Substitutions in an antibody Fv modelled against a Bacteroidia cupin

A phenylalanine in a loop, next to a group of aliphatic side chains on β-strands, was the most distinctive residue of the site studied here. The target was a Cupin 2 conserved barrel domain-containing protein from Bacteroidia, possibly a single domain of it, and the binder was an antibody Fv. All structures and outcomes below are model predictions, and none was checked by experiment.

Target sequence: MKGELNSKILVNRPDKQVVLTIIHKDTEIDSFQSDDSVTLFVVGGKLKLHTRKESIILKEGQLLKLHKKVNYSFTTWKETVFLLTIVNR

Starting Fv: VH: QVQLVESGGGVVQPGRSLRLSCAASGFTFRLYGMHWIRQSPGKGLEWVAIIAGFLGIIYYADSVKGRFTISRDNSKNTLYLQMNSLRAEDTAVYYCAKSVDMDSKLGYGMDVWGQGTTVTVSS VL: DIQMTQSPSTLSTSVGDRVTITCRASQSVKSKLAWYQQKPGKAPKLLIYKGSTLQSGVPSRFSGSGSGTEFTLTISSLQPDDFATYYCQQSSNLHTFGQGTKLEIK

Modelled complex:
Amino acid sequence: MKGELNSKILVNRPDKQVVLTIIHKDTEIDSFQSDDSVTLFVVGGKLKLHTRKESIILKEGQLLKLHKKVNYSFTTWKETVFLLTIVNR
Amino acid sequence: QVQLVESGGGVVQPGRSLRLSCAASGFTFRLYGMHWIRQSPGKGLEWVAIIAGFLGIIYYADSVKGRFTISRDNSKNTLYLQMNSLRAEDTAVYYCAKSVDMDSKLGYGMDVWGQGTTVTVSS
Amino acid sequence: DIQMTQSPSTLSTSVGDRVTITCRASQSVKSKLAWYQQKPGKAPKLLIYKGSTLQSGVPSRFSGSGSGTEFTLTISSLQPDDFATYYCQQSSNLHTFGQGTKLEIK
């Protein structure tokens, strides 16, 4: 497991959270699983996202919905910045 | 007024299972990493696992990997530790703790701890 | 895995003394080090994180210094409430605690 990430809260309301995340070059996260459905938007850089059976590359300007309770992993090749958005009740 | 309360500790035989719970209040639970830490007279403080808040990134200590599962239910503000295949060396007071920061990987420290729940594994 | 070694294991001291406790890592942890205070029957309390950042609500007589492999917790003028066990903890590669330093009344 390599690399670092840093996050900053942009919005924290009872019904909405938005977090900016900066991921260092050559970061690997072997496993993660959100307990919420999360929209991920790539602001800059490039992210390779994996499930057990497939992978997808997200580039600047692309968006993906991470499903609740689904296991993912990711790698980066360069510094990557993305927004994570949750709308909750 | 951040508060964490553990429950589910008890006395069990080796090879059995226990599930610990940690009820959280006073902060936006989903945003923060949550840890389990244990303490025993022979081994002192030992970090067990983390589950990060927003992305749910998980890490385990090597001593528990494959036997313990950390999880969270953000709708209930509750952290869990499923402990399978328990051994005598797992005997400890188990604490849950909140990361001081939102740094989603390992965090920099644990600023709020629960009171602990005691797990005793003996035959 | 990163081993954390504290010294001394036990320190006998008096109110008003300047106290220094050290923590050594087997490899660099950069600045990813925290200090905790623990009293009998209680959970640990965070004092310092990131090597030198004082946690909110912790008295200014506590300070932390160091980076890499060697770190120091200093209590500038010991108070009666400060008799406790102190632990360091690295967060560079997973988490590892030191074995503790017990601070006792002389």

Residues were numbered sequentially along each chain rather than by an antibody convention. In the starting model, CDR-H2 lay against target Phe32 and the nearby strands, CDR-H1 met target Ile9, Asn12, Gln17 and Asp36, and CDR-H3 reached the target's N-terminal segment. VL Lys32 formed a salt bridge with target Glu4. Each mutant was made from, and compared with, the best design so far, initially the starting Fv.

VH p.Arg30Tyr, in CDR-H1, was likely a major setback. The arginine had formed a salt bridge with target Asp36 and a hydrogen bond to target Gln17, whereas the tyrosine mutant could not be placed on the target with confidence. Tyrosine can donate a hydrogen bond, but its neutral, rigid ring presumably could not replace a flexible cation beside an aspartate. Arg30 was retained.

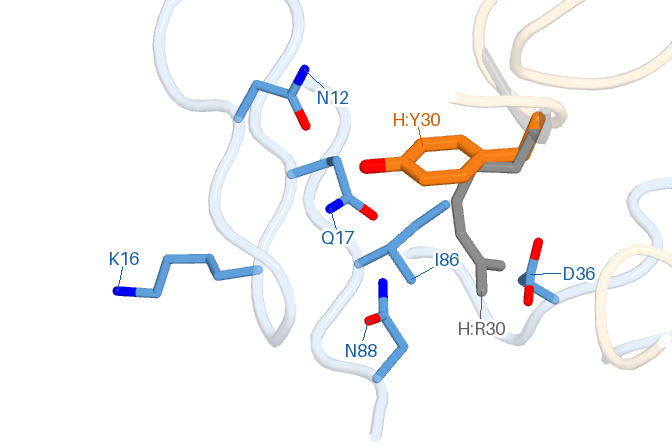
VH p.Arg30Tyr superimposed on the earlier pose near target Gln17 and Asp36, with the old side chain gray, the new one orange and target residues blue. Here and below, any dashes link polar atoms that lie close in one sampled model; only those that persist from model to model count as bonds in the text.

The VH p.Lys105Arg mutant, set against the best design so far, was a weaker predicted binder. This CDR-H3 lysine had hydrogen-bonded to the backbone of target Lys2 and Gly3 and rested against target Gly3 and Leu5. With arginine, no reliable binding mode emerged. The positive charge was conserved, and the contacts did not explain the decline. The starting design stood.

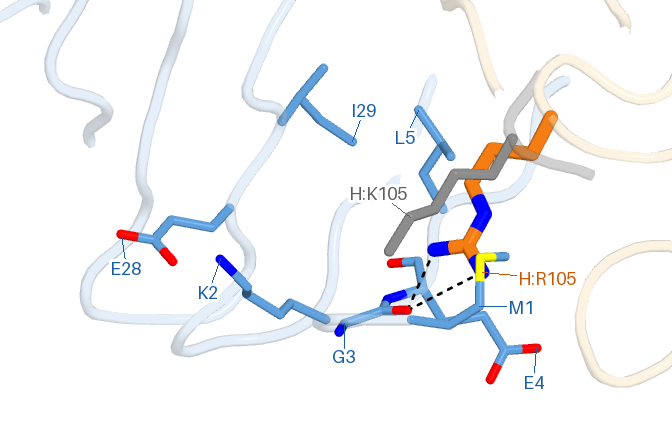
VH p.Lys105Arg beside target Lys2, Gly3 and Leu5.

Mutant VH p.Leu31Met behaved in the model as a compromised binder. The CDR-H1 leucine had touched target Ile9 and Gln17, but methionine reached only Gln17. VH Thr28 also lost its hydrogen bond to target Asn12 and VH Phe54 its contact with target Leu84, although VH Ile58 gained a backbone hydrogen bond with target Ser31. An unbranched, flexible side chain may have filled the space beside Ile9 less well. Leucine was kept.

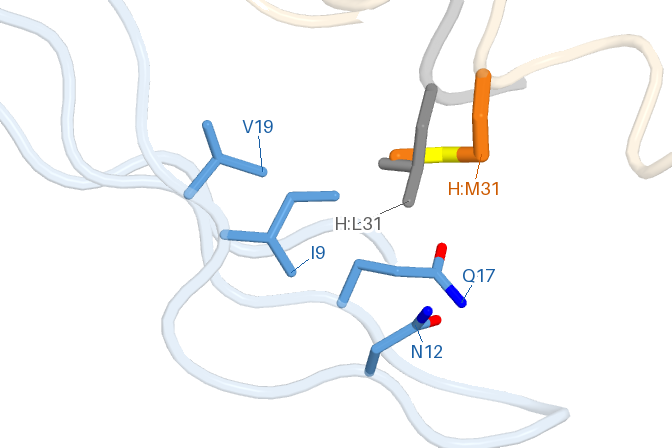
VH p.Leu31Met near target Ile9, Asn12 and Gln17.

For VH p.Phe54Asn together with VH p.Lys105Arg, the computed call was far worse. Phe54, in CDR-H2, had nestled among target Gln17, Val19, Val38, Leu84 and Ile86, with a backbone hydrogen bond to target Ser34, while Lys105 had held the N-terminal backbone. The double mutant had no well-defined position on the target. A small polar amide is a poor match for such a hydrocarbon-rich patch, which plausibly added to the penalty already seen with Arg105 alone, although Asn54 was not tested separately. Neither substitution was adopted.

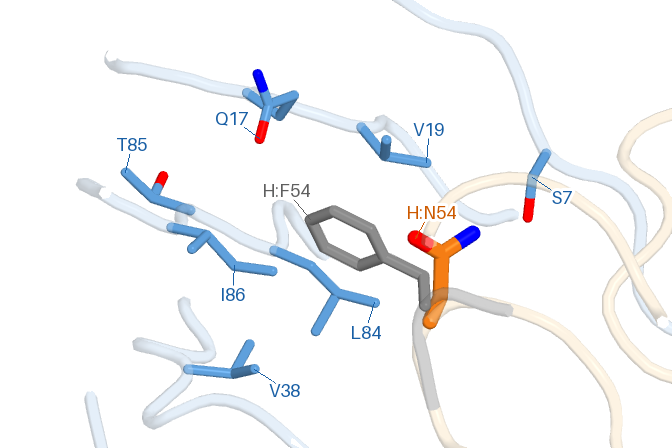
VH p.Phe54Asn overlaid on the earlier pose among target Val19, Val38, Leu84 and Ile86.

With VH p.Phe54Ile and VH p.Asp103Glu combined, affinity probably rose far above that of the best design so far. Isoleucine gave up the contact with target Gln17 but kept those with target Val19, Val38, Leu84 and Ile86, along with the backbone hydrogen bond to target Ser34. In CDR-H3, Asp103 had only grazed target Leu5 and Asn6, whereas Glu103 made a backbone hydrogen bond to target Ser7. VH Tyr108 also gained a hydrogen bond to target Glu4. A branched aliphatic residue may have suited the aliphatic patch, and CDR-H3 may have settled more favorably, but the contributions could not be separated. Both substitutions were carried forward.

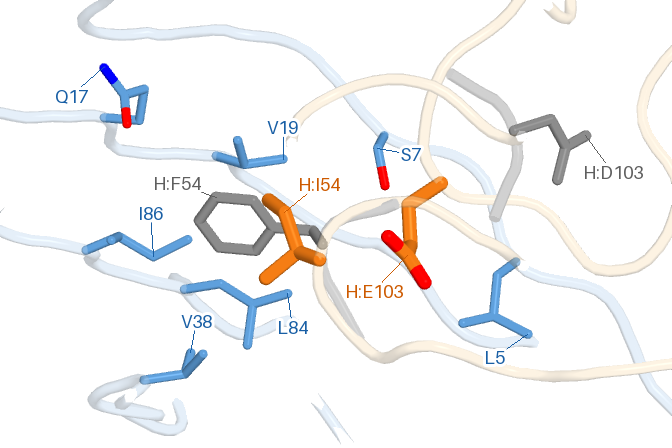
VH p.Phe54Ile and p.Asp103Glu with target Ser7, Val19, Val38, Leu84 and Ile86.

VH p.Lys105Arg was then made in this background, and of the two designs the mutant was the better predicted binder. Lysine had here hydrogen-bonded to the backbone of target Lys2 and touched target Leu5 and Ile29. Arginine kept these interactions, added contact with target Met1, and extended its hydrogen bonding to the backbone of target Gly3 and Glu28. VH Met102 lost contact with target Lys8, and VH Tyr108 its bond to target Glu4. A guanidinium group can bridge several backbone carbonyls, but since the same substitution had hurt the starting design, its benefit apparently depended on the changes at VH 54, VH 103 or both. Arg105 was carried forward.

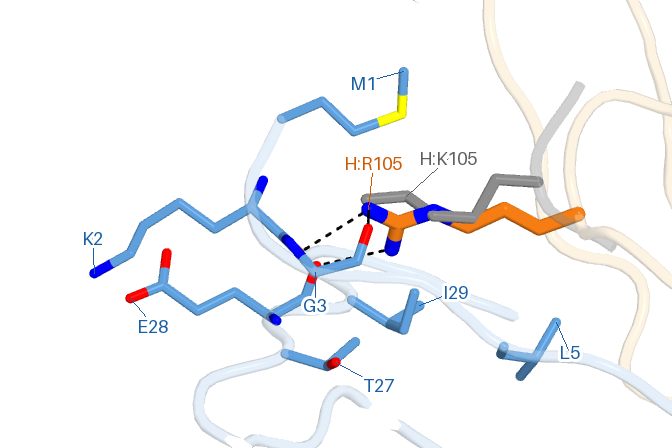
VH p.Lys105Arg with target Met1, Lys2, Gly3, Leu5, Glu28 and Ile29.

VH p.Arg30Asp was likely a severe setback. By this stage the arginine hydrogen-bonded to target Gln17 and Asn88, lay against target Asp36 and Ile86, and maintained its salt bridge with Asp36. The aspartate mutant yielded no trustworthy complex. A short acid would forfeit these interactions and bring negative charge toward Asp36. Together with the tyrosine result, this suggested a need for a long, positive side chain, and arginine stayed.

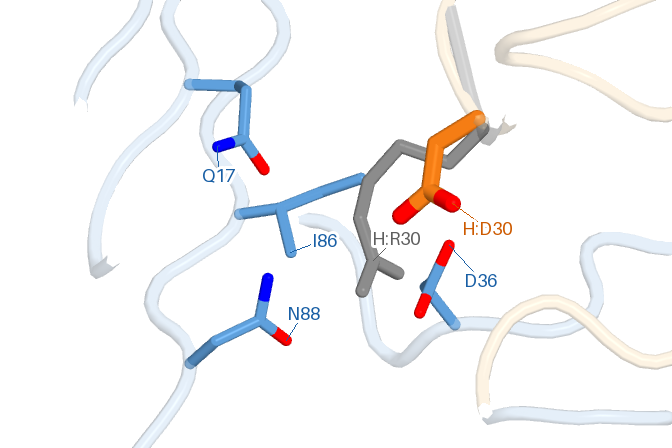
VH p.Arg30Asp superimposed on the earlier pose near target Gln17, Asp36, Ile86 and Asn88.

The VH p.Leu106Phe mutant, compared with the best design so far, was predicted to bind about equally well. Both leucine and phenylalanine at this CDR-H3 position touched only target Met1. Elsewhere, VH Ile54 lost contact with target Leu84 and VH Arg105 with target Ile29. The terminal methionine seemed to accept either hydrophobic partner, and the larger ring found nothing more to engage. The substitution was not kept.

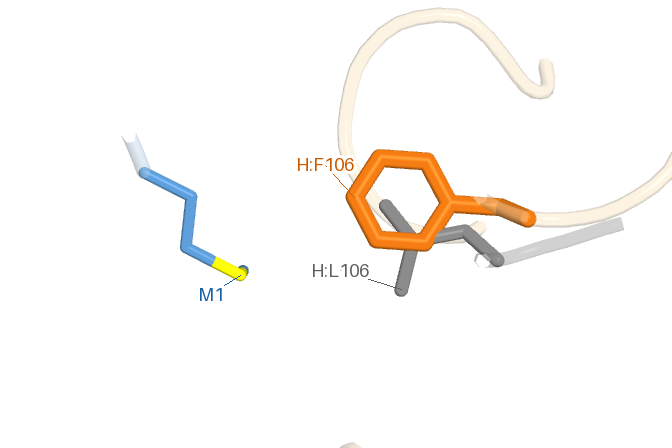
VH p.Leu106Phe beside target Met1.

Mutant VH p.Leu31Phe behaved as a poorer binder in the model. Leucine had contacted target Ile9, Asn12 and Gln17, and phenylalanine retained these while also reaching target Val19. However, neighboring VH Arg30 lost its hydrogen bond to target Asn88. The bulkier ring may have nudged CDR-H1 out of place, so that wider contact did not amount to a better fit. Leu31 remained.

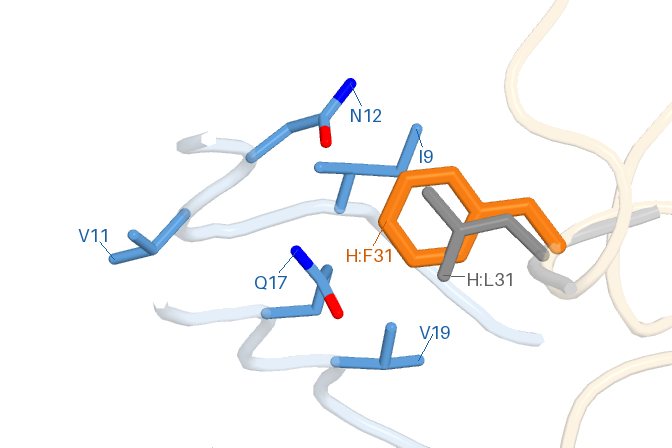
VH p.Leu31Phe near target Ile9, Asn12, Gln17 and Val19.

For VH p.Leu31Gln, the computed call was much worse. The leucine's packing against target Ile9, Asn12 and Gln17 gave way to a complex that could not be modelled with confidence. Although the asparagine and glutamine offered possible hydrogen-bond partners, an unbranched polar side chain was probably ill suited to covering Ile9. The mutant was set aside.

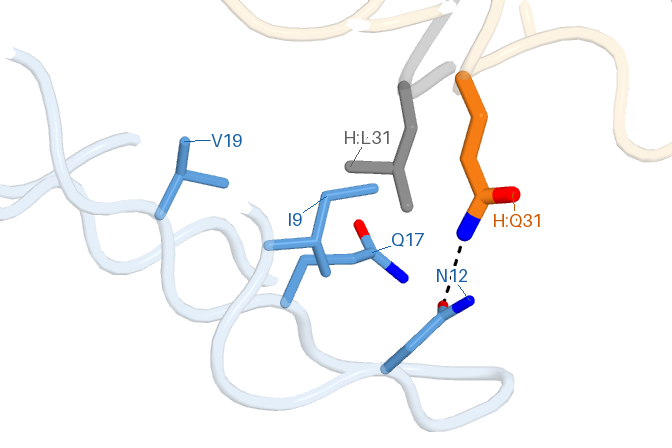
VH p.Leu31Gln with target Ile9, Asn12, Gln17 and Val19.

The affinity of the VH p.Leu31Tyr mutant probably sank far below that of the best design so far. Where leucine had fitted against target Ile9, Asn12 and Gln17, tyrosine left the Fv without a dependable orientation. It fared worse than phenylalanine, suggesting that the hydroxyl added further bulk or a cost of burying a polar group. Leucine was again retained.

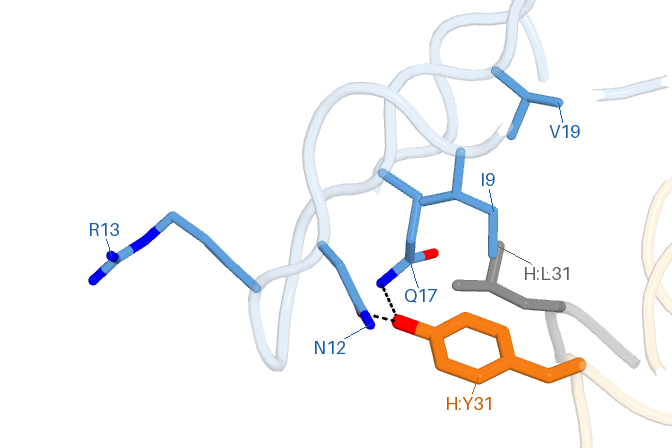
VH p.Leu31Tyr with target Ile9, Asn12, Arg13, Gln17 and Val19.

Between the VH p.Ile57Asn mutant and the best design so far, the latter was by far the better predicted binder. This CDR-H2 isoleucine had lain against target Ile29 and Phe32, and with asparagine the placement of the Fv became uncertain. Neither target side chain can hydrogen-bond to an amide, so the substitution probably removed hydrophobic packing without compensation. Ile57 was kept.

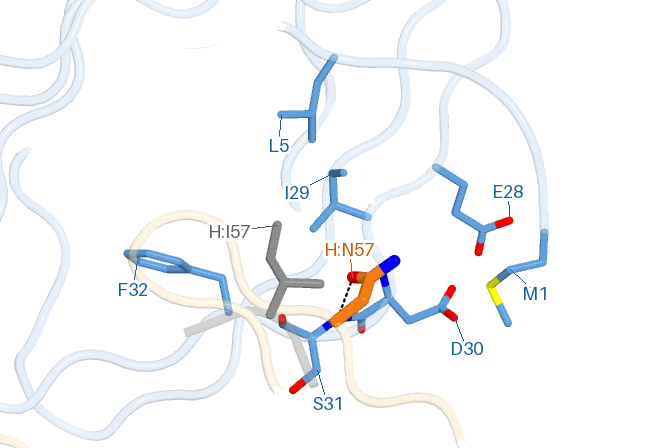
VH p.Ile57Asn near target Leu5, Ile29 and Phe32.

VH p.Ser104Thr, in CDR-H3, was likely a wash. Serine and threonine each only brushed target Leu5, so the extra methyl group appeared to have little to act on. VH Tyr108 gained a hydrogen bond to target Asn6 without evident benefit. The substitution was not carried forward.

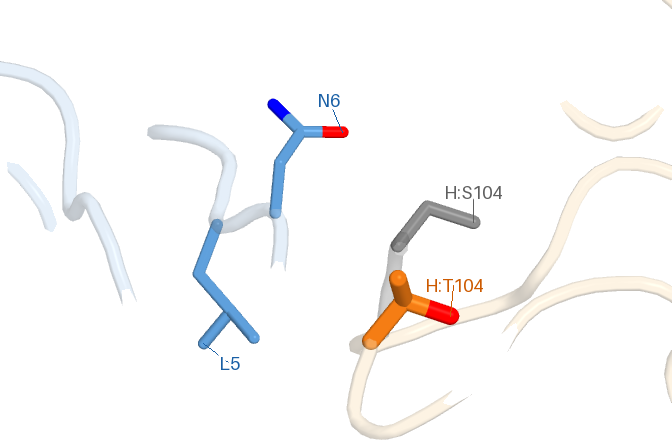
VH p.Ser104Thr beside target Leu5 and Asn6.

The VH p.Met102Val mutant, set against the best design so far, was a stronger predicted binder. Methionine at this CDR-H3 position had touched target Ile9 and Val19, whereas valine touched target Ser7 and Ile9. VH Glu103 recovered its backbone hydrogen bond to target Ser7, which had lapsed in the preceding design's model, and VH Tyr108 gained hydrogen bonds to target Glu4 and Asn6. The shorter, β-branched residue may have let the loop lie more snugly along the target strand while still covering Ile9. Val102 was carried forward.

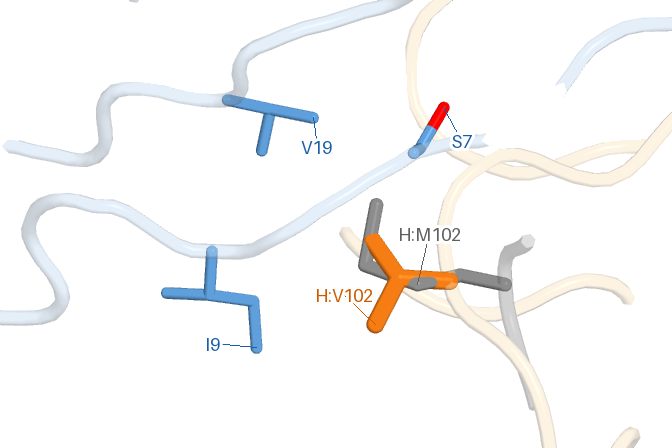
VH p.Met102Val with target Ser7, Ile9 and Val19.

Mutant VH p.Leu31Ile behaved in the model as a binder equivalent to the best design so far. Isoleucine reproduced the leucine's contacts with target Ile9 and Gln17, although VH Tyr108 lost its hydrogen bond to target Glu4. Of the replacements tried here, only this isomer was tolerated, consistent with a preference for a branched aliphatic residue of this size. Leucine was left in place.

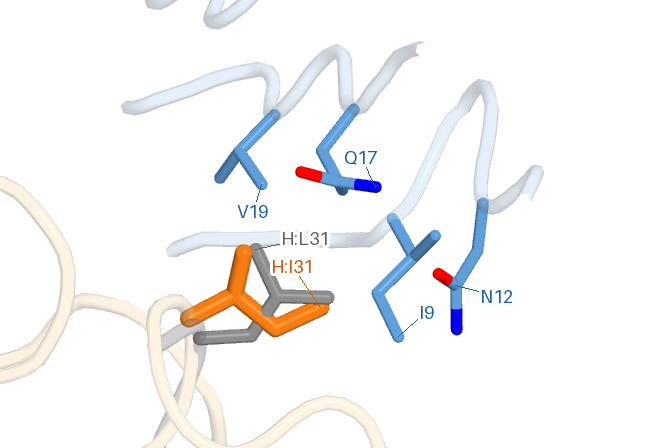
VH p.Leu31Ile near target Ile9, Asn12, Gln17 and Val19.

The best design overall carried VH p.Phe54Ile, p.Met102Val, p.Asp103Glu and p.Lys105Arg, with VL unchanged. It was predicted to bind far better than the starting Fv, through a confidently modelled interface.

Final Fv: VH: QVQLVESGGGVVQPGRSLRLSCAASGFTFRLYGMHWIRQSPGKGLEWVAIIAGILGIIYYADSVKGRFTISRDNSKNTLYLQMNSLRAEDTAVYYCAKSVDVESRLGYGMDVWGQGTTVTVSS VL: DIQMTQSPSTLSTSVGDRVTITCRASQSVKSKLAWYQQKPGKAPKLLIYKGSTLQSGVPSRFSGSGSGTEFTLTISSLQPDDFATYYCQQSSNLHTFGQGTKLEIK

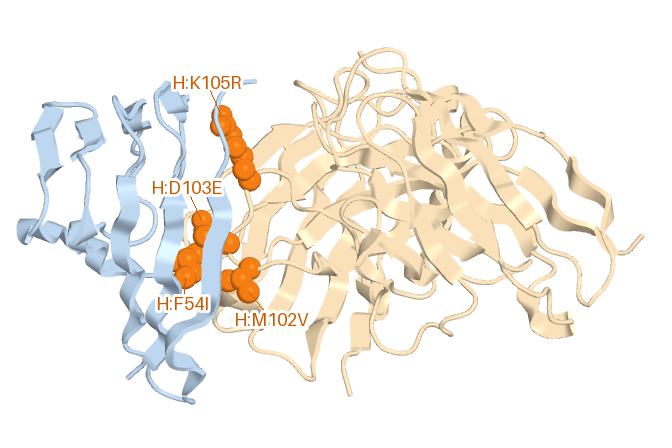
The whole final complex, with the target pale blue, the Fv pale orange and side chains differing from the start shown as orange spheres.

Taken together, the predictions favored branched aliphatic side chains on the target's hydrophobic surfaces: isoleucine at VH 54 against target Val19, Val38, Leu84 and Ile86, isoleucine at VH 57 against target Ile29 and Phe32, and leucine or isoleucine at VH 31 and valine at VH 102 against target Ile9. Around these, they favored arginine at VH 30 to pair with target Asp36. Arginine was also preferred at VH 105 for the target's N-terminal backbone, but only once VH Ile54 and Glu103, whose merits were established solely as a pair, were present. VH 104 and 106 tolerated the modest changes tried, while VH Leu55, VH Asn74 and VL Lys32 kept contacts throughout the start-to-final comparison but were never varied. The predictions argued against replacing the arginine at VH 30 with a neutral ring or an acid, against aromatic or unbranched residues at VH 31, and against polar amides at VH 31, VH 57 and probably VH 54.